# Mutations in a nanobody against a DUF4303 protein

The target is a bacterial DUF4303 domain-containing protein: MDFQVLQLKIEAAARAAFEQVRNKYAGQSFCGYALYSDSDAITVCPAVNSTDHLNKMIAGDPDDAIYYRWSPGEWDHEFEGAECFKDISNLLYNEVMSMQSAERHRDYKEKVYECCVAALESLKKEGFFSDMSESGVLVFTVSDDTNALECDWIARLNRNELAQEFQNWIGG

The starting nanobody, numbered sequentially along its chain, is: QLQLVESGGGLVQAGGSMRLSCAASGSIAQYAMGWHRQAPGKQRELVAAIRGLIEVYDDSVKGRFTISRDNTKNTVYLQMNSLKVEDTAVYYCARSMTLLQEPEYWGQGTQVTVSS

All structures and binding effects here are computational predictions, not experimental measurements.

Variant 1. A29V/G52E/T98Y is expected to reduce affinity relative to the starting nanobody, which remains the template. In the template, Ala29 in CDR1 and Gly52 in CDR2 only graze the target, while Thr98 in CDR3 rests against target Asp38 and hydrogen-bonds to Asp40. Tyrosine may be too bulky there, but the variant cannot be placed reliably, and any of the mutations could be responsible.

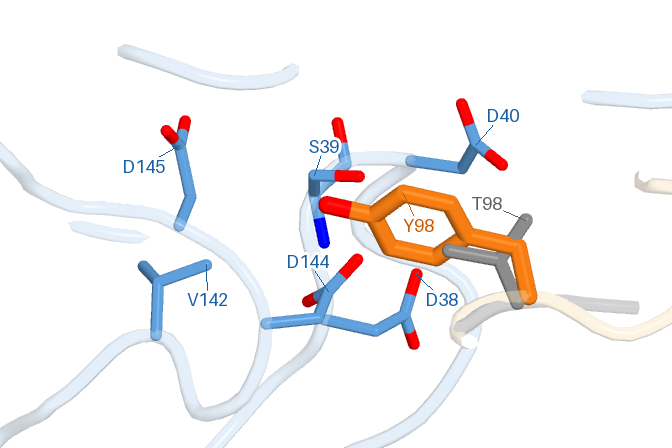
T98Y, overlaid on the template's pose, with the old side chain gray, the new one orange and target residues, including Asp38 and Asp40, blue. Dashes in these pictures mark polar contacts in a single prediction; only those that persist from model to model count as bonds in the text.

Variant 2. With A29V/I54F/T98I, the modelled interaction gets weaker, and the template stays. Ile54 in CDR2 originally lies against Ser89, Asn90 and Tyr93 on a target helix, where phenylalanine would need more room. Isoleucine at binder position 98 lacks the hydroxyl that bonds to target Asp40. Without a dependable pose, neither explanation can be separated from an effect of A29V.

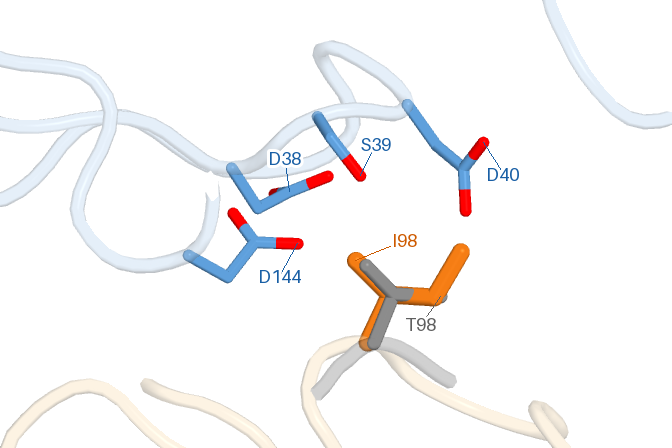
T98I, overlaid on the template's pose, beside target Asp38, Ser39, Asp40 and Asp144.

Variant 3. Q101M makes the modelled interface deteriorate and is set aside. Gln101 in CDR3 hydrogen-bonds to Ser39 in a target loop. Methionine has similar reach but no amide, so loss of that bond is a plausible cause, although the variant's placement is uncertain.

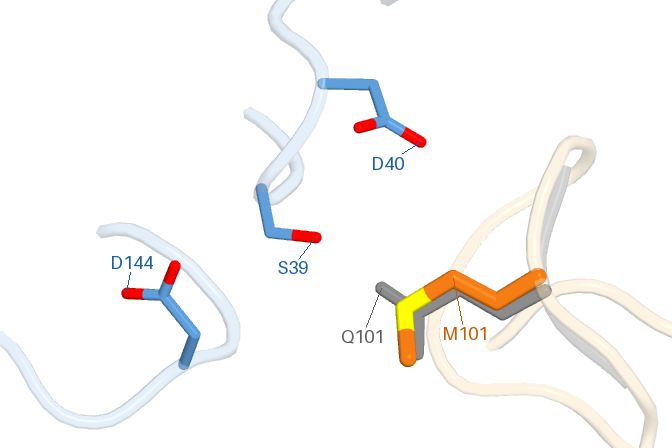
Q101M near target Ser39, Asp40 and Asp144.

Variant 4. M97R is expected to enhance affinity and enters the template. The binder's Met97, in CDR3, packs against target Asp144, whereas arginine only brushes Asp38, Ser143 and Asp144. Direct contacts do not explain the gain, but a positive charge may suit these acidic loops even at a distance.

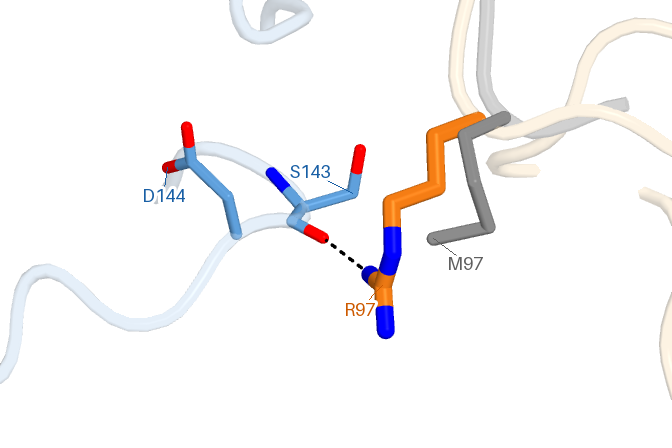
M97R beside target Ser143 and Asp144.

Variant 5. L100F makes the modelled interaction much weaker, so leucine stays. Leu100 in CDR3 sits against target Asp40 and Ile42, and with phenylalanine no reliable binding arrangement emerges. Both side chains are hydrophobic, which suggests that the difficulty is the size or rigid shape of the ring.

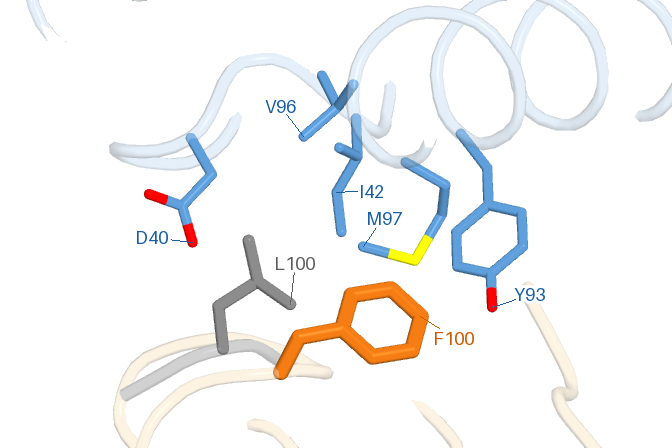
L100F with target Asp40, Ile42, Tyr93, Val96 and Met97.

Variant 6. R51G/R97N/L99F leaves predicted affinity about the same and is not adopted. Arg51 in CDR2 forms a salt bridge with target Asp38 and hydrogen-bonds to Thr43 and the Ser37 backbone; glycine gives these up. Asn97 remains as loosely engaged as arginine. In CDR3, Phe99 presses against target Ile42 and Tyr93, where leucine only grazes Ile42. Added packing may offset the lost polar contacts, or those contacts may be worth little.

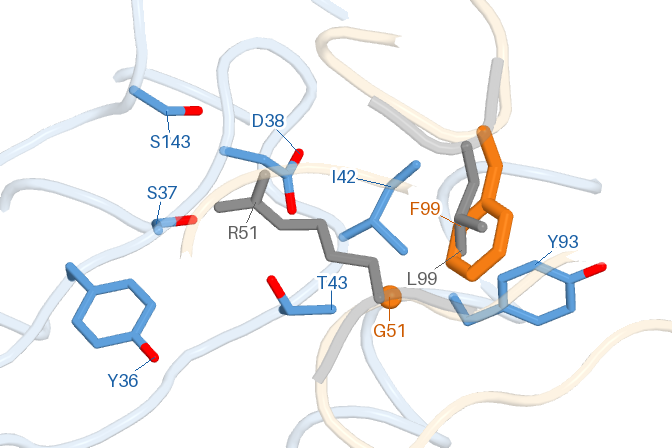
R51G and L99F with target Ser37, Asp38, Ile42, Thr43 and Tyr93.

Variant 7. The modelled interface improves with A29S/R51L/L53F, which becomes the template. Ser29 adds a hydrogen bond to target Glu78. Leu51 gives up arginine's polar bonds but stays against target Asp38 and Thr43 and reaches Ile42. Phe53 in CDR2 keeps target Phe79 and Glu83 while exchanging Lys86 for Ala82. Elsewhere, the binder's Arg97 gains a salt bridge with target Asp144. Better hydrophobic packing may contribute, though no single mutation can be credited.

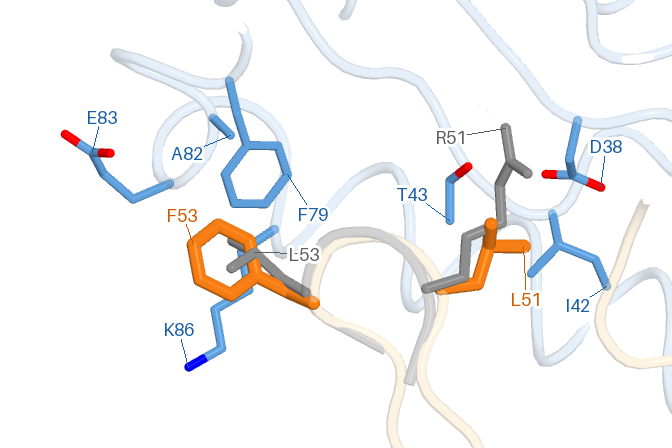
R51L and L53F with target Asp38, Ile42, Thr43, Phe79, Ala82 and Glu83.

Variant 8. L51W is expected to reduce affinity sharply, and the template keeps Leu51. Tryptophan meets the same target residues as leucine: Asp38, Ile42 and Thr43. However, the binder's Ser29, Tyr31 and Ile54 lose their packing against target Glu78, Ser143 and Asn90, respectively. The large ring probably shifts the nanobody, so that the cost appears away from the mutation.

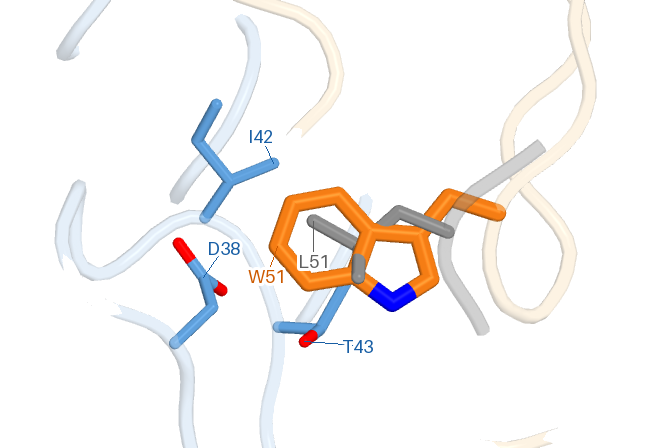
L51W beside target Asp38, Ile42 and Thr43.

Variant 9. With Q30Y/G52V/T98K, the modelled interface deteriorates greatly, leaving the template unchanged. Tyr30 in CDR1 reaches target Gly73 and Glu78 but loses the backbone hydrogen bond to Ser143. Val52 fills space beside target Thr43, Cys45 and Phe79, while its neighbor Phe53 loses contact with Phe79. Lys98 trades a hydrogen bond to target Asp38 for a salt bridge with Asp40. The larger side chains may make their new contacts at the expense of overall fit.

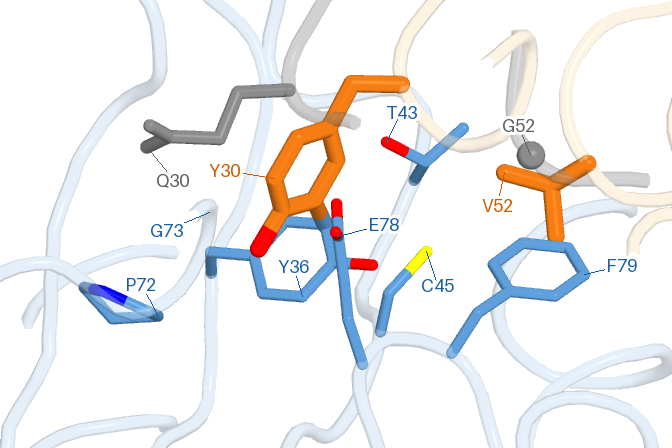
Q30Y and G52V with target Tyr36, Thr43, Cys45, Gly73, Glu78 and Phe79.

Variant 10. T98S makes the modelled interaction stronger and is carried forward. In the template, Thr98 hydrogen-bonds to target Asp38; serine bonds to both Asp38 and Asp40. The binder's Gln101 switches its hydrogen bond from target Ser39 to Asp40, and Leu100 leaves target Ile42 while gaining a backbone bond to Asp40. Removing a methyl group seems to let CDR3 settle around this acidic loop.

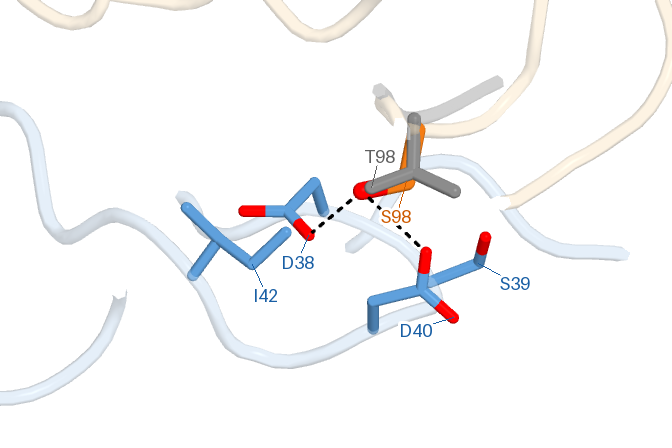
T98S with target Asp38, Ser39, Asp40 and Ile42.

Variant 11. S29A/L51V/S98G is expected to enhance affinity and becomes the template. Each smaller residue gives something up: Ala29 the hydrogen bond to target Glu78, Val51 the contact with target Ile42, and Gly98 the bonds to target Asp38 and Asp40. In return, the binder's Ile54 reaches Ile42, and its Leu99 backbone bonds to Asp40. A closer approach may outweigh the losses, although the individual effects are unresolved.

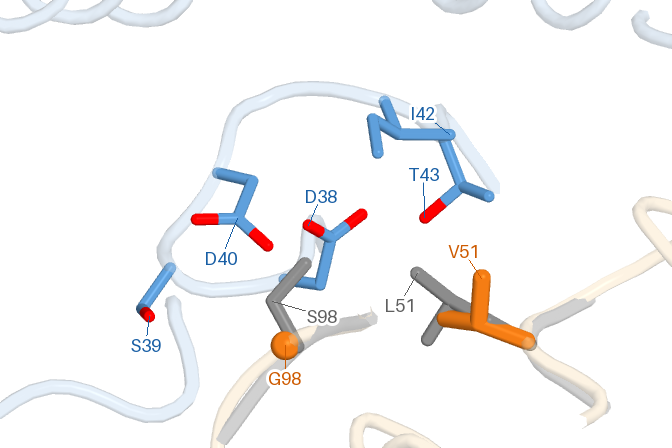
S98G and L51V with target Asp38, Ser39, Asp40, Ile42 and Thr43.

Variant 12. The modelled interaction gets far weaker with G52N/R97H/L100I, so the template stands. Arg97 forms salt bridges with target Asp144 and Asp145, which the shorter, mostly neutral histidine loses. Ile100 holds on to target Asp40 but not to the target's Met97. Asn52 presses against target Thr43, Cys45 and Phe79, which glycine only skims. Lost charge pairing, lost packing and crowding could all contribute.

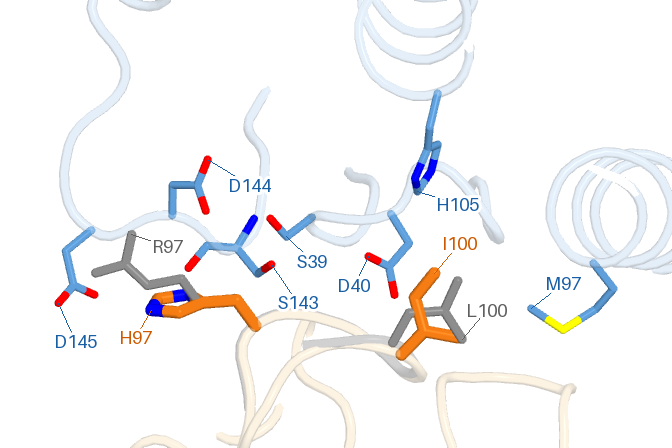
R97H and L100I with target Ser39, Asp40, Met97, Ser143, Asp144 and Asp145.

Variant 13. F53I/V56I/L99R is expected to reduce affinity greatly and is dropped. In the template, Phe53 covers target Phe79, Ala82, Glu83 and Lys86, Val56 in CDR2 meets target Tyr93, and Leu99 lies against target Ile42 and Tyr93. Removing the ring or putting a charge on that hydrophobic patch could be costly, but the variant has no trustworthy pose to show which.

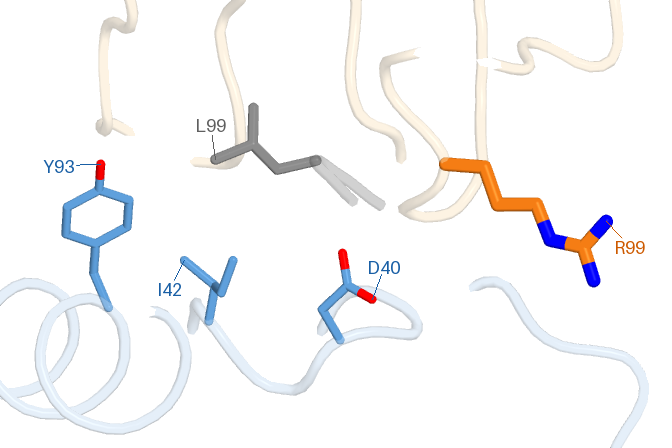
L99R, overlaid on the template's pose, near target Asp40, Ile42 and Tyr93.

Variant 14. Under V51L/F53L/Q101E, the modelled interface deteriorates, and the template is retained. Leu51 regains target Ile42 as the binder's Ile54 loses it, and Leu53 no longer reaches target Ala82. Glu101 replaces a hydrogen bond to target Asp40 with a nearby negative charge. Repulsion is a reasonable suspect, though Q101E is not tested alone.

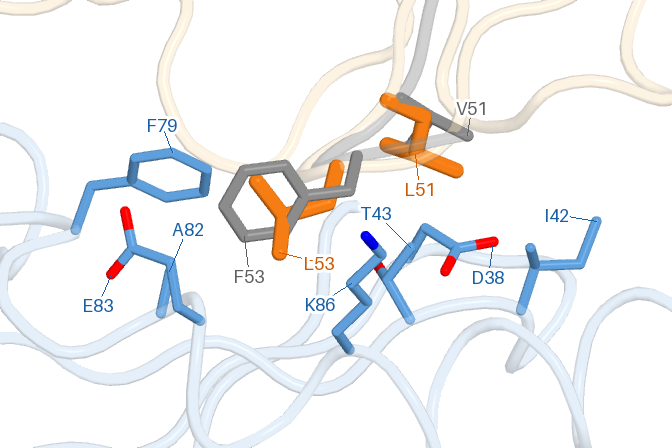
F53L and V51L with target Asp38, Ile42, Thr43, Phe79, Ala82 and Lys86.

Variant 15. Q30L leaves the modelled interaction essentially unchanged, and glutamine stays. Gln30 packs against target Tyr36 and Ser143 and hydrogen-bonds to the Val142 backbone and, through its own backbone, to Ser143. Leucine keeps only the Tyr36 contact. The bonds may add little net stability, since polar groups must give up water to form them.

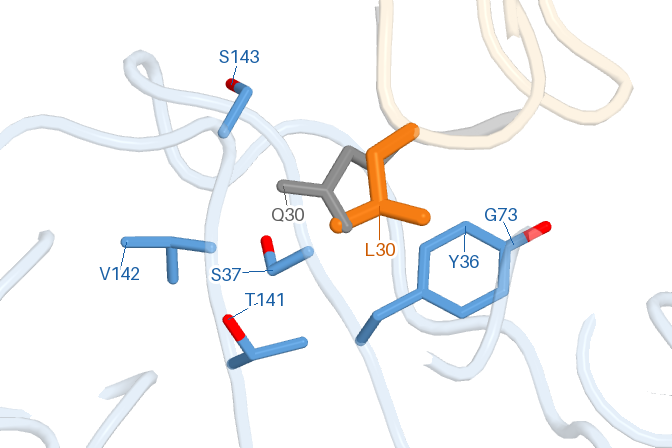
Q30L with target Tyr36, Val142 and Ser143.

Variant 16. Y31F/V56A/L99D makes the modelled interaction much weaker and is not kept. Phe31 in CDR1 preserves tyrosine's contact with target Ser143, but Ala56 scarcely reaches target Tyr93. Asp99 loses the packing against target Ile42 and Tyr93 and the backbone bond to Asp40, and brings negative charge to an acidic loop. Uncovering the hydrophobic patch probably contributes, though the mutations' shares are unknown.

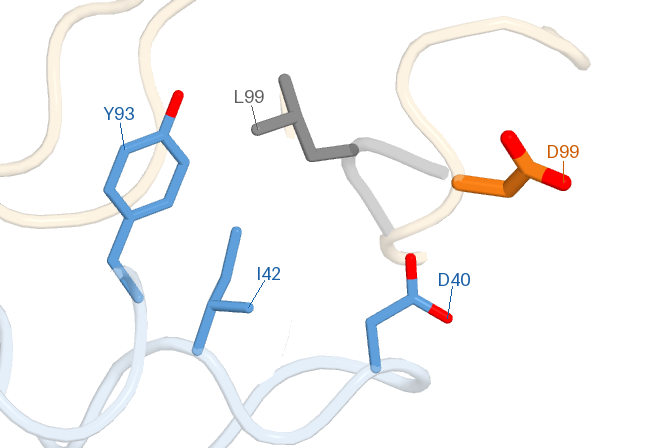
L99D beside target Asp40, Ile42 and Tyr93.

The best design overall is variant 11, with far stronger predicted binding than the start. It carries R51V/L53F/M97R/T98G relative to the starting nanobody: QLQLVESGGGLVQAGGSMRLSCAASGSIAQYAMGWHRQAPGKQRELVAAIVGFIEVYDDSVKGRFTISRDNTKNTVYLQMNSLKVEDTAVYYCARSRGLLQEPEYWGQGTQVTVSS

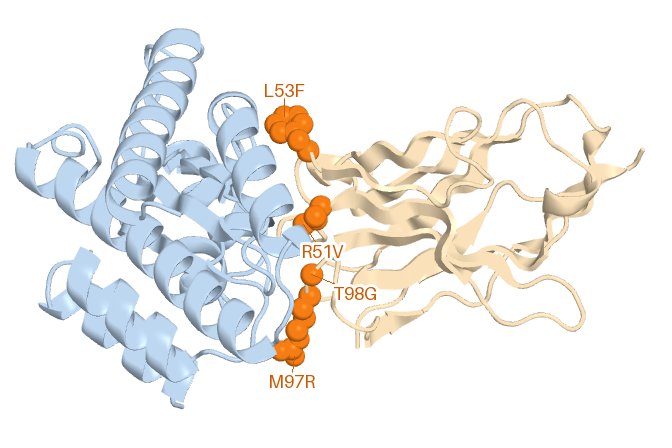
The final complex, with the target pale blue, the binder pale orange and side chains that differ from the start as orange spheres.

The predictions favor a CDR3 that fits closely around the target's Asp38–Asp40 loop, largely through backbone hydrogen bonds. Binder position 97 favors arginine, which pairs with target Asp144 and Asp145 in the final model. Position 98 favors a small residue: serine improves on threonine, and glycine appears in the best combination. Single mutations also support leucine over phenylalanine at 100 and glutamine over methionine at 101.

Beside that loop, the models favor hydrophobic cover for target Ile42 and Tyr93, supplied by the binder's Ile54, Val56 and Leu99. They also favor a modest aliphatic side chain at binder position 51, glycine at 52, and phenylalanine at 53 against target Phe79 and the adjoining helix. These preferences rest mostly on combined mutations and are less certain. Position 30 accepts either glutamine or leucine.

The clearest things to avoid, by these predictions, are tryptophan at binder position 51 and phenylalanine at 100. More tentatively, the models disfavor added bulk at 52 or 98, either charge at 99, and a negative charge at 101 facing target Asp40.